# An antibody interface with the NAC-A/B domain

The target is the NAC-A/B domain of the nascent polypeptide-associated complex protein from Methanosarcina mazei.

Target sequence: GMNPAKMKQMMKQMGIDVKELKDVEEVVIKTADSNIVIENANVTIMTVQGSETYQIVGDVKEVPKSLEI

Starting antibody Fv: VH: QVQLVQSGAEVKKPGASVKVSCKASGYTFTDYDMHWVRQAPGQGLEWMGYIRPDSGRAKYAQNFQDRVTMTRDTSISTAYMELSRLRSDDTAVYYCAREPEDPVFGALDYWGQGTTVTVSS VL: DIVMSQSPSSLSASVGDRVTITCKSSQSVLNILIALNYLAWYQQKPGKSPKLLIYWASKRASGVPDRFSGSGSGTDFTLTISSLQPEDFATYYCQQKITSVTFGQGTKLEIK

Predicted starting complex, target first:
């Protein structure tokens, strides 16, 4: 079977880079109506020819913004 | 040859603190996260947190957040776990265990021999 | 936190038996982006440190005999010992690390 190092090498040969973002405290996604706050987040980044895709897993909550905005 | 060698057994009274050391050899200390896991007598494994030796940043399990401190000294390849305000239910064997940093792994491939901490009045 | 539930809590078996231990997580431990489950299995003998058996749900760690295999994805996982040997009597733990680290409560495998 394929070990972790061989899998990463094969993905790089196909132009795919994968890394886990270290030391993440929180992720905040700001929208017009609310903030999505993700605590204890695990963040994986996949880069394909300069385009980045993020997977985020964690404790999600949505915080409404003020109506006065 | 990877080895994680922990400090010796400790007997403590309630309210005291304990600091357990874990000396690493046979690999590049700063390339691996160091986890701490404890096991009370007859019980299962309980994760306490980890430290990144290169940065010194730590993440703690919520149950230990207010009582645990994890540190390291990279010059001697040694990780430390300090647990304060000890109580009798902190009696356990404390393990250090490493996690490969690269590639994404998610498992603890080598463990120390364990350090028995006994808390009794 | 993700709760890991193992079944059974203990079992008795004879040398040569096929043994199956299950582990269920309260949430998926699959990293969808890389299609890997952050699920590991450990063996622990009395008085000894745990030993890594399986990572990524199904990949055997170095030096682990072929009779150990792991399977499953998402929330439901199985450790199988195809032909039990005398040295396999131990306690087995599953573990996830998709967010933090949690272990199953353990399964004690005893000789019949």
């Amino acid at each position: 079977g394929m070990n972790p190092a061989k899998m990463k090498q094969m993905m790089k040969q196909m132009g795919i880079d994968v890394k886990e973002l270290k030391d993440v405290e929180e992720v905040v996604i700001k929208t017009a109506d609310s903030n999505i706050v993700i605590e204890n987040a695990n963040v994986t980044i996949m880069t394909v020819q300069g385009s980045e895709t993020y997977q985020i897993v964690g404790d999600v909550k949505e915080v409404p913004k003020s109506l006065e905005i | 040859q990877v080895q994680l060698v922990q400090s010796g057994a400790e007997v403590k009274k309630p309210g005291a603190s304990v600091k357990v050391s874990c000396k690493a050899s046979g690999y590049t200390f700063t390339d691996y996260d160091m986890h701490w896991v404890r096991q009370a007598p007859g019980q299962g494994l309980e994760w306490m947190g980890y430290i990144r030796p290169d940065s010194g940043r730590a993440k703690y399990a919520q149950n230990f957040q207010d009582r645990v401190t994890m540190t390291r000294d990279t010059s001697i390849s040694t990780a430390y776990m300090e647990l304060s305000r000890l109580r009798s239910d902190d009696t356990a064997v404390y393990y250090c265990a490493r996690e490969p940093e690269d590639p994404v792994f998610g498992a603890l491939d080598y463990w120390g021999q364990g350090t028995t901490v006994t808390v009794s009045s | 936190d993700i709760v890991m539930s193992q079944s059974p809590s203990s079992l008795s078996a004879s040398v040569g038996d096929r043994v199956t231990i299950t582990c269920k997580s309260s949430q998926s431990v699959l990293n969808i982006l890389i299609a890997l489950n952050y699920l590991a299995w450990y063996q622990q003998k009395p008085g000894k440190s745990p030993k890594l058996l399986i990572y990524w749900a199904s990949k055997r760690a170095s030096g682990v005999p072929d009779r150990f295999s792991g399977s499953g994805s998402g929330t439901d996982f199985t450790l199988t010992i195809s032909s039990l040997q005398p040295e396999d009597f131990a306690t087995y733990y599953c573990q996830q690390k998709i967010t933090s680290v949690t272990f199953g409560q353990g399964t004690k495998l005893e000789i019949k």

Every complex described here is a computed model, and every binding outcome is a prediction drawn from it rather than a measurement.

## The light-chain loops and the target's strands

The first design combines light I34->L and light S100->L (numbering is sequential along each chain), and the modelled interface improves. Light L34 keeps the isoleucine's contact with target V18 and also reaches E20 and T44, while light L100 meets target N40, where serine had no steady partner. Leucine branches further from the backbone than isoleucine, which may help it span these strands. Neither substitution can be credited alone, and both enter the current lead.

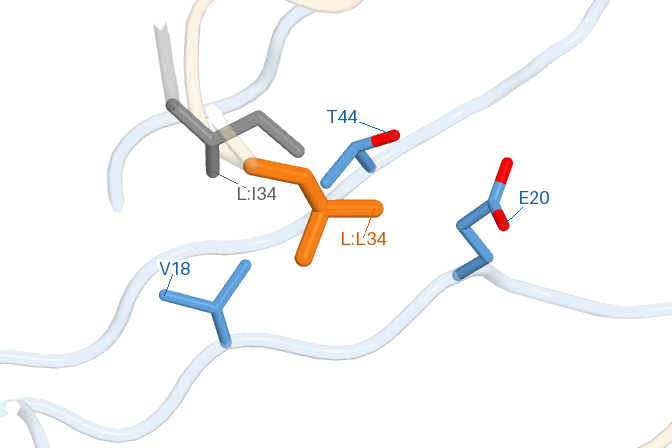
Light I34->L beside target V18, E20 and T44, with the old side chain gray, the new one orange and target residues blue. Dashes in these pictures mark polar contacts in a single prediction; the discussion ignores those that don't recur across predictions.

With light K59->L, the modelled interface is essentially unchanged. The lysine has no stable contact, whereas leucine rests against target N3. Elsewhere, heavy E101 loses its salt bridge to target K22. The substitution is not adopted.

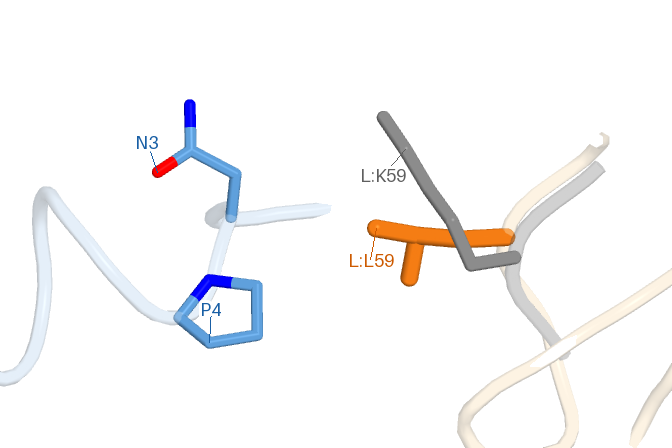
Light K59->L near target N3 and P4.

Pairing light I32->Q with light L100->Q makes the modelled interface deteriorate. Light Q32 keeps the backbone hydrogen bond to target Q55 but loses the isoleucine's packing there. Light Q100 still touches target N40 and adds a hydrogen bond, which may not repay the cost of taking polar amides out of water. The current lead stands.

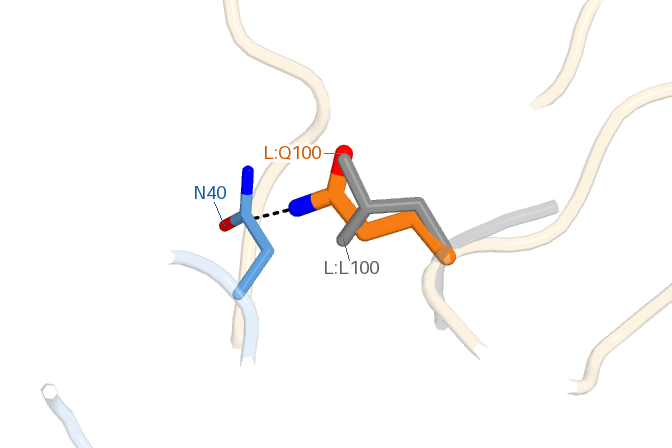
Light L100->Q beside target N40.

The modelled interface also deteriorates under light L34->I and light I98->L, and both are dropped. The restored light I34 contacts target V18 and M46 but gives up E20 and T44. Light L98 preserves the backbone hydrogen bond to target N42 and the contact with V57, so the reversal is the more visible, though unproven, cause.

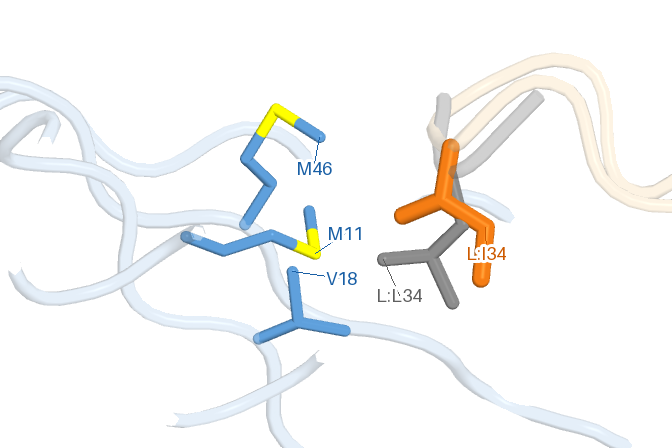
Light L34->I with target M11, V18 and M46, the old binder overlaid on the new pose.

Heavy V104->Y with light L100->G brings a slight deterioration. Where valine only grazes target E20, tyrosine lies against P4 and K8 and hydrogen-bonds to the backbone of V18. Glycine, however, leaves target N40 without its light-chain partner, a loss that may offset those gains. Neither substitution is kept.

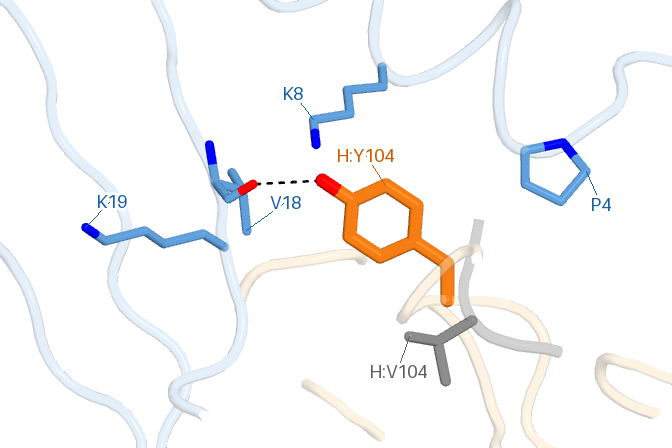
Heavy V104->Y with target P4, K8, V18 and K19, the old binder overlaid on the new pose.

When light I98->F accompanies light T99->G, the modelled interface deteriorates and the current lead remains. Phenylalanine touches target N42 and V57 but lacks the isoleucine's backbone hydrogen bond to N42. Glycine surrenders the threonine's contact with target V57, only brushing N40 and N42, and may also loosen the loop.

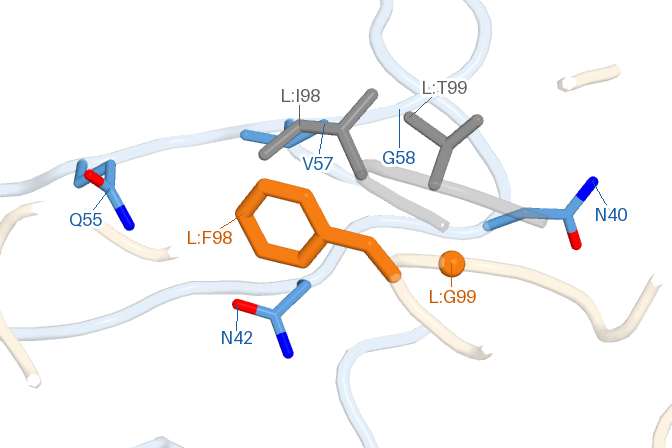
Light I98->F and T99->G among target N40, N42, Q55, V57 and G58.

## In and around CDR-H3 and CDR-L3

Heavy A107->Q and light K97->Y together improve the modelled interface slightly, and both join the current lead. Neither position steadily contacts the target before or after. The effect is presumably indirect, perhaps through loop positioning: heavy K59 and light T99 gain hydrogen bonds to target N40, and heavy P103 meets target P4.

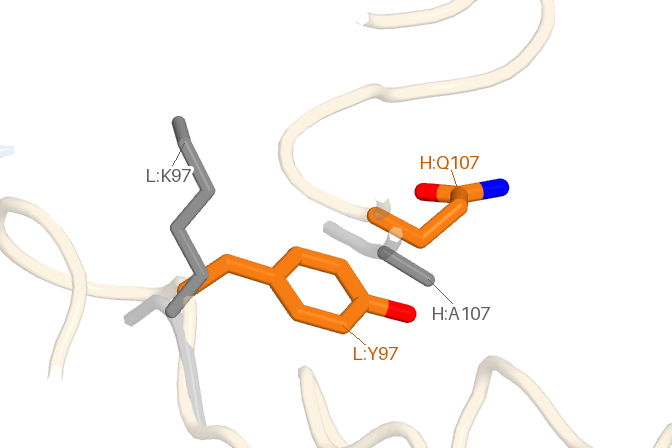
Heavy A107->Q and light K97->Y, with no target residue near enough to draw.

The next design, heavy V104->Y with heavy F105->W, leaves the modelled interface about level. Tyrosine turns the valine's marginal touch on target E20 into packing against P4 and E20, and tryptophan lies against target K22 as phenylalanine does. The added aromatic bulk offers no predicted advantage and is not carried forward.

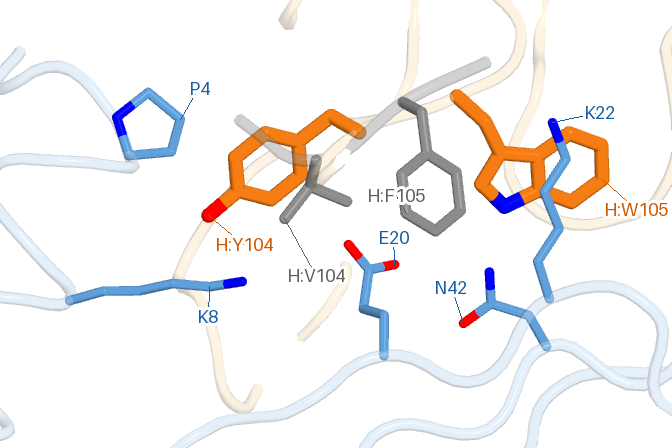
Heavy V104->Y and F105->W near target P4, K8, E20, K22 and N42.

Deterioration follows heavy K59->R and light I98->Y. Arginine trades the lysine's hydrogen bond to target N40 for one to the backbone of V24. Tyrosine retains the contacts with target N42 and V57 and adds a hydrogen bond to Q55. The pose shifts, however, suggesting that the larger side chains do not fit the existing arrangement. Both are discarded.

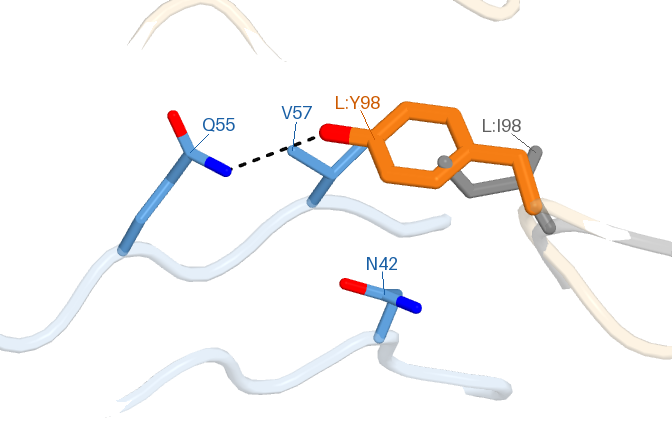
Light I98->Y beside target N42, Q55 and V57.

With heavy V104->Y and light I32->S, the modelled interface deteriorates, so the current lead holds. Tyrosine again reaches target P4 and E20, while serine replaces the isoleucine's packing against target Q55 with an extra hydrogen bond. As with glutamine earlier, losing that packing at light position 32 coincides with a poorer result, although neither design isolates it.

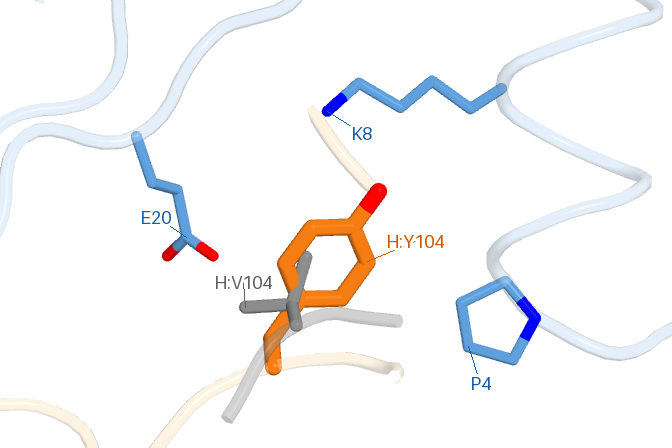
Heavy V104->Y near target P4, K8 and E20.

## CDR-L1 and its neighbouring loops

Light V29->I combined with light K59->L improves the modelled interface and becomes the current lead. Light L59 lies against target G1 and N3, where lysine had no steady contact, while light position 29 stays off the target. Because light K59->L alone was neutral, the gain may depend on light I29 shaping its loop from within, or on the substitutions adopted in between.

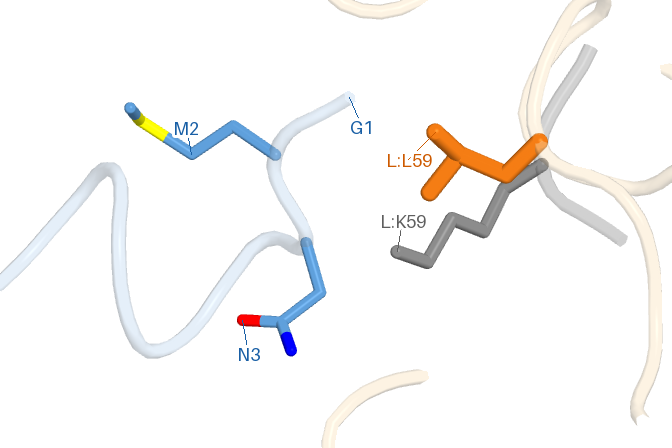
Light K59->L beside target G1, M2 and N3.

Under light L30->Y and light Y38->L, the modelled interface deteriorates. Light position 30 loses its backbone hydrogen bond to target Q55, leucine cannot replace the hydrogen bond from light Y38 to target E20, and the pose moves. These bonds plausibly help align the loop with the target's strands, and the original residues stay.

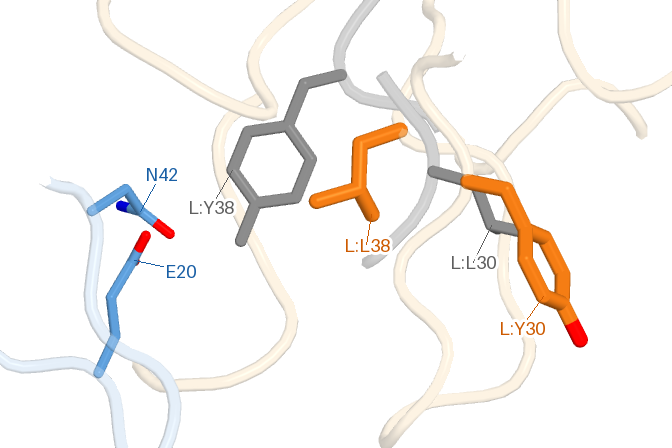
Light Y38->L and L30->Y, shown with target E20 and N42.

Light N31->T with light L33->V likewise makes the modelled interface deteriorate and is set aside. Threonine touches target Q55 but lacks the asparagine's hydrogen bond to T44. Valine keeps the leucine's contacts with target T44, M46 and Q55 and adds V18, while light L34 loses target E20. The lost interactions may matter more than the new ones.

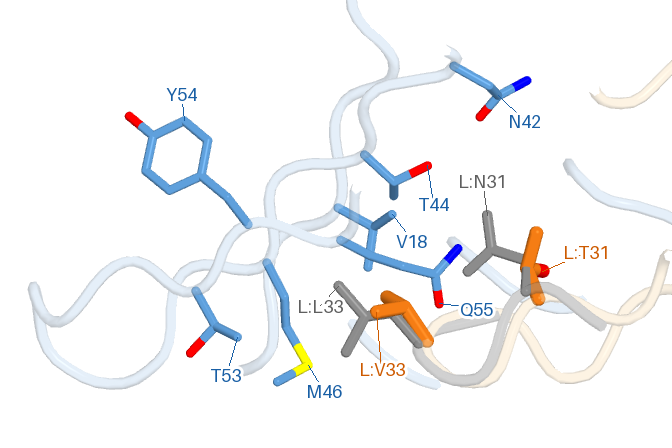
Light L33->V and N31->T among target residues including V18, T44, M46 and Q55.

For heavy P103->D with light N31->L, the outcome is again deterioration, and neither is retained. Aspartate abandons the proline's contacts with target P4 and A5 and, despite a backbone hydrogen bond to K22, brings a negative charge close to E20. Leucine touches target T44 and Q55 without the asparagine's hydrogen bond. Either repulsion or the missing bond could contribute.

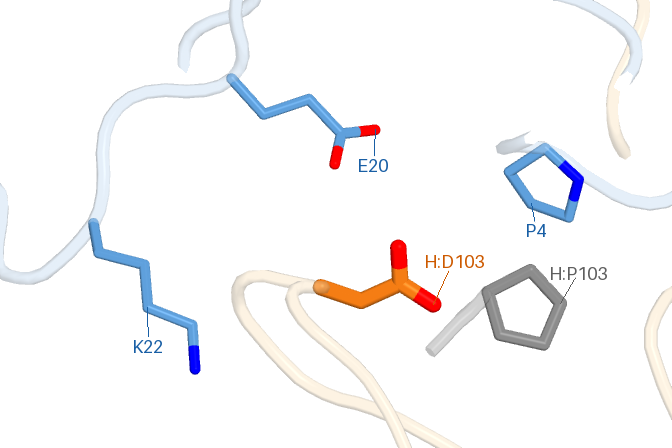
Heavy P103->D with target P4, E20 and K22, the old binder overlaid on the new pose.

## Around target K22, N40 and Q55

The modelled interface deteriorates with heavy P103->F and light L100->S. Whereas proline touches target P4 and A5, phenylalanine spreads across P4, K8 and V18 and pairs its backbone with that of E20. Serine loses target N40, as does heavy K59, and light I32 loses its backbone bond to target Q55. The heavy loop's gains may come at the light chain's expense, and the current lead is kept.

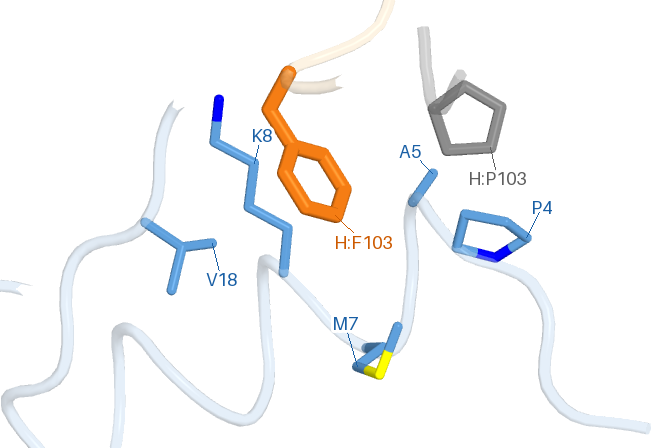
Heavy P103->F among target P4, A5, M7, K8 and V18.

Heavy D33->G, made alone, improves the modelled interface and enters the current lead. The aspartate forms a salt bridge with target K22 and glycine has no steady contact, so the contacts do not explain the gain. Removing a partly buried charge or freeing the backbone are possible reasons.

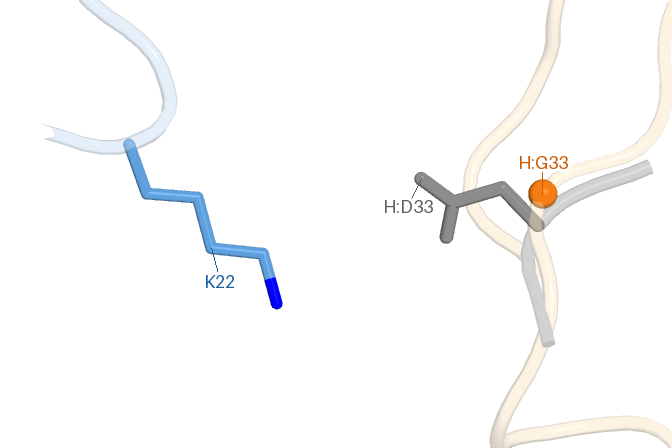
Heavy D33->G beside target K22.

Heavy P103->I and light I32->H leave the modelled interface much as it is, and neither is adopted. In this background, heavy position 103 has no stable target contact as either residue. Histidine preserves both the backbone hydrogen bond and the packing against target Q55, which may be why this design fares better than those with glutamine or serine there.

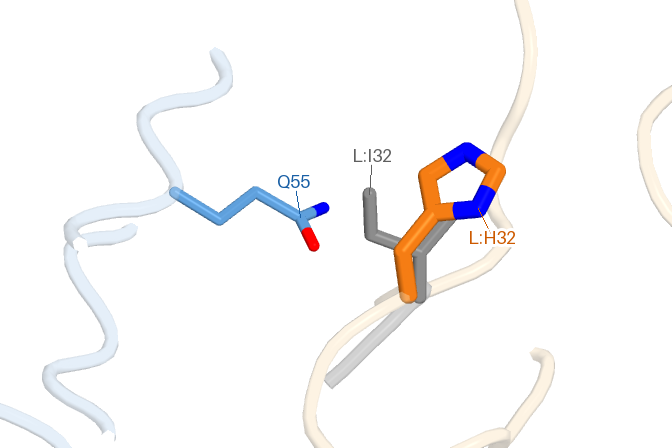
Light I32->H beside target Q55.

With light I98->F and light L100->S, the modelled interface probably deteriorates, and the current lead stays. Phenylalanine keeps target N42 and V57, and serine keeps N40, so the local contacts offer little explanation. Further away, light L30 and I32 lose their backbone hydrogen bonds to target Q55, hinting at a disturbance passed between loops.

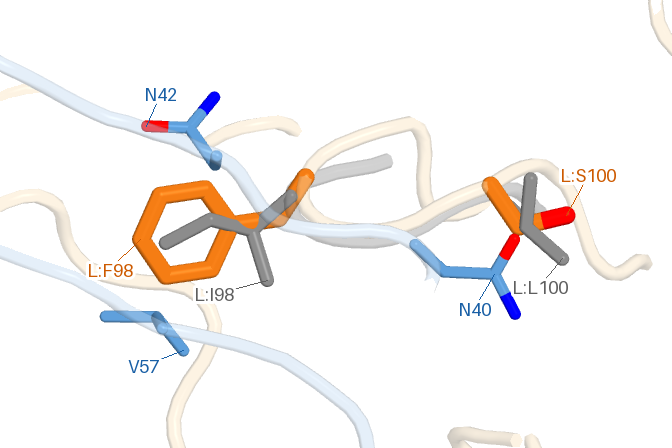
Light I98->F and L100->S near target N40, N42 and V57.

## The interface as a whole

The best design carries heavy D33->G and A107->Q together with light V29->I, I34->L, K59->L, K97->Y and S100->L. Its modelled interface improves greatly on the starting one and is predicted with moderate confidence.

Final sequence: VH: QVQLVQSGAEVKKPGASVKVSCKASGYTFTDYGMHWVRQAPGQGLEWMGYIRPDSGRAKYAQNFQDRVTMTRDTSISTAYMELSRLRSDDTAVYYCAREPEDPVFGQLDYWGQGTTVTVSS VL: DIVMSQSPSSLSASVGDRVTITCKSSQSILNILLALNYLAWYQQKPGKSPKLLIYWASLRASGVPDRFSGSGSGTDFTLTISSLQPEDFATYYCQQYITLVTFGQGTKLEIK

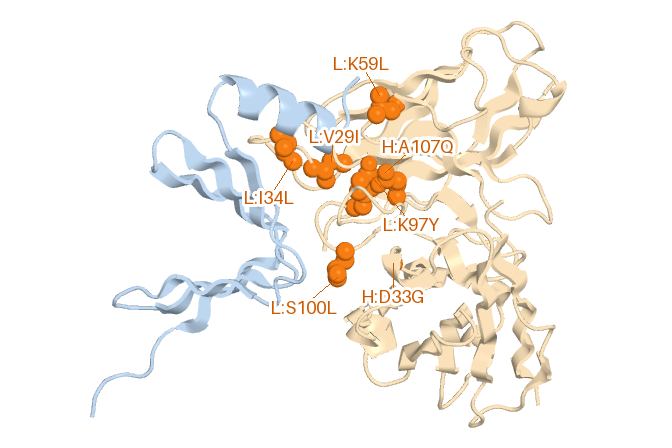
The whole final complex, with the target pale blue, the binder pale orange and side chains that differ from the start as orange spheres.

The predictions favor an interface carried mainly by the light chain, with aliphatic side chains across the target's strands and an adjoining loop. Light L33 covers target T44, M46 and Q55, light L34 reaches target V18 and E20 as well as helical K8, light I98 sits on target N42 and V57, and light L100 meets target N40. Light position 32 appears to need a side chain that lies against target Q55, as isoleucine and histidine do. Hydrophobic light L36, W56 and L59 cover the target's N-terminal residues.

The favored polar contacts are hydrogen bonds from light N31 to target T44, from light Y38 to target E20, and from the CDR-L1 backbone to target Q55. Heavy R52 and R57 supply positive charge opposite target D23 and E25, although neither is varied here. At heavy position 33, glycine is preferred to a salt-bridging aspartate.

Since most substitutions come in pairs, the cautions are tentative. The predictions disfavor aromatic residues at light 98, small or polar residues at light 100, replacement of light N31 or Y38, and negative charge near target E20. Larger aromatics in CDR-H3 show no predicted benefit even when they add contacts, so the models favor preserving the light chain's fit over enlarging the heavy chain's footprint.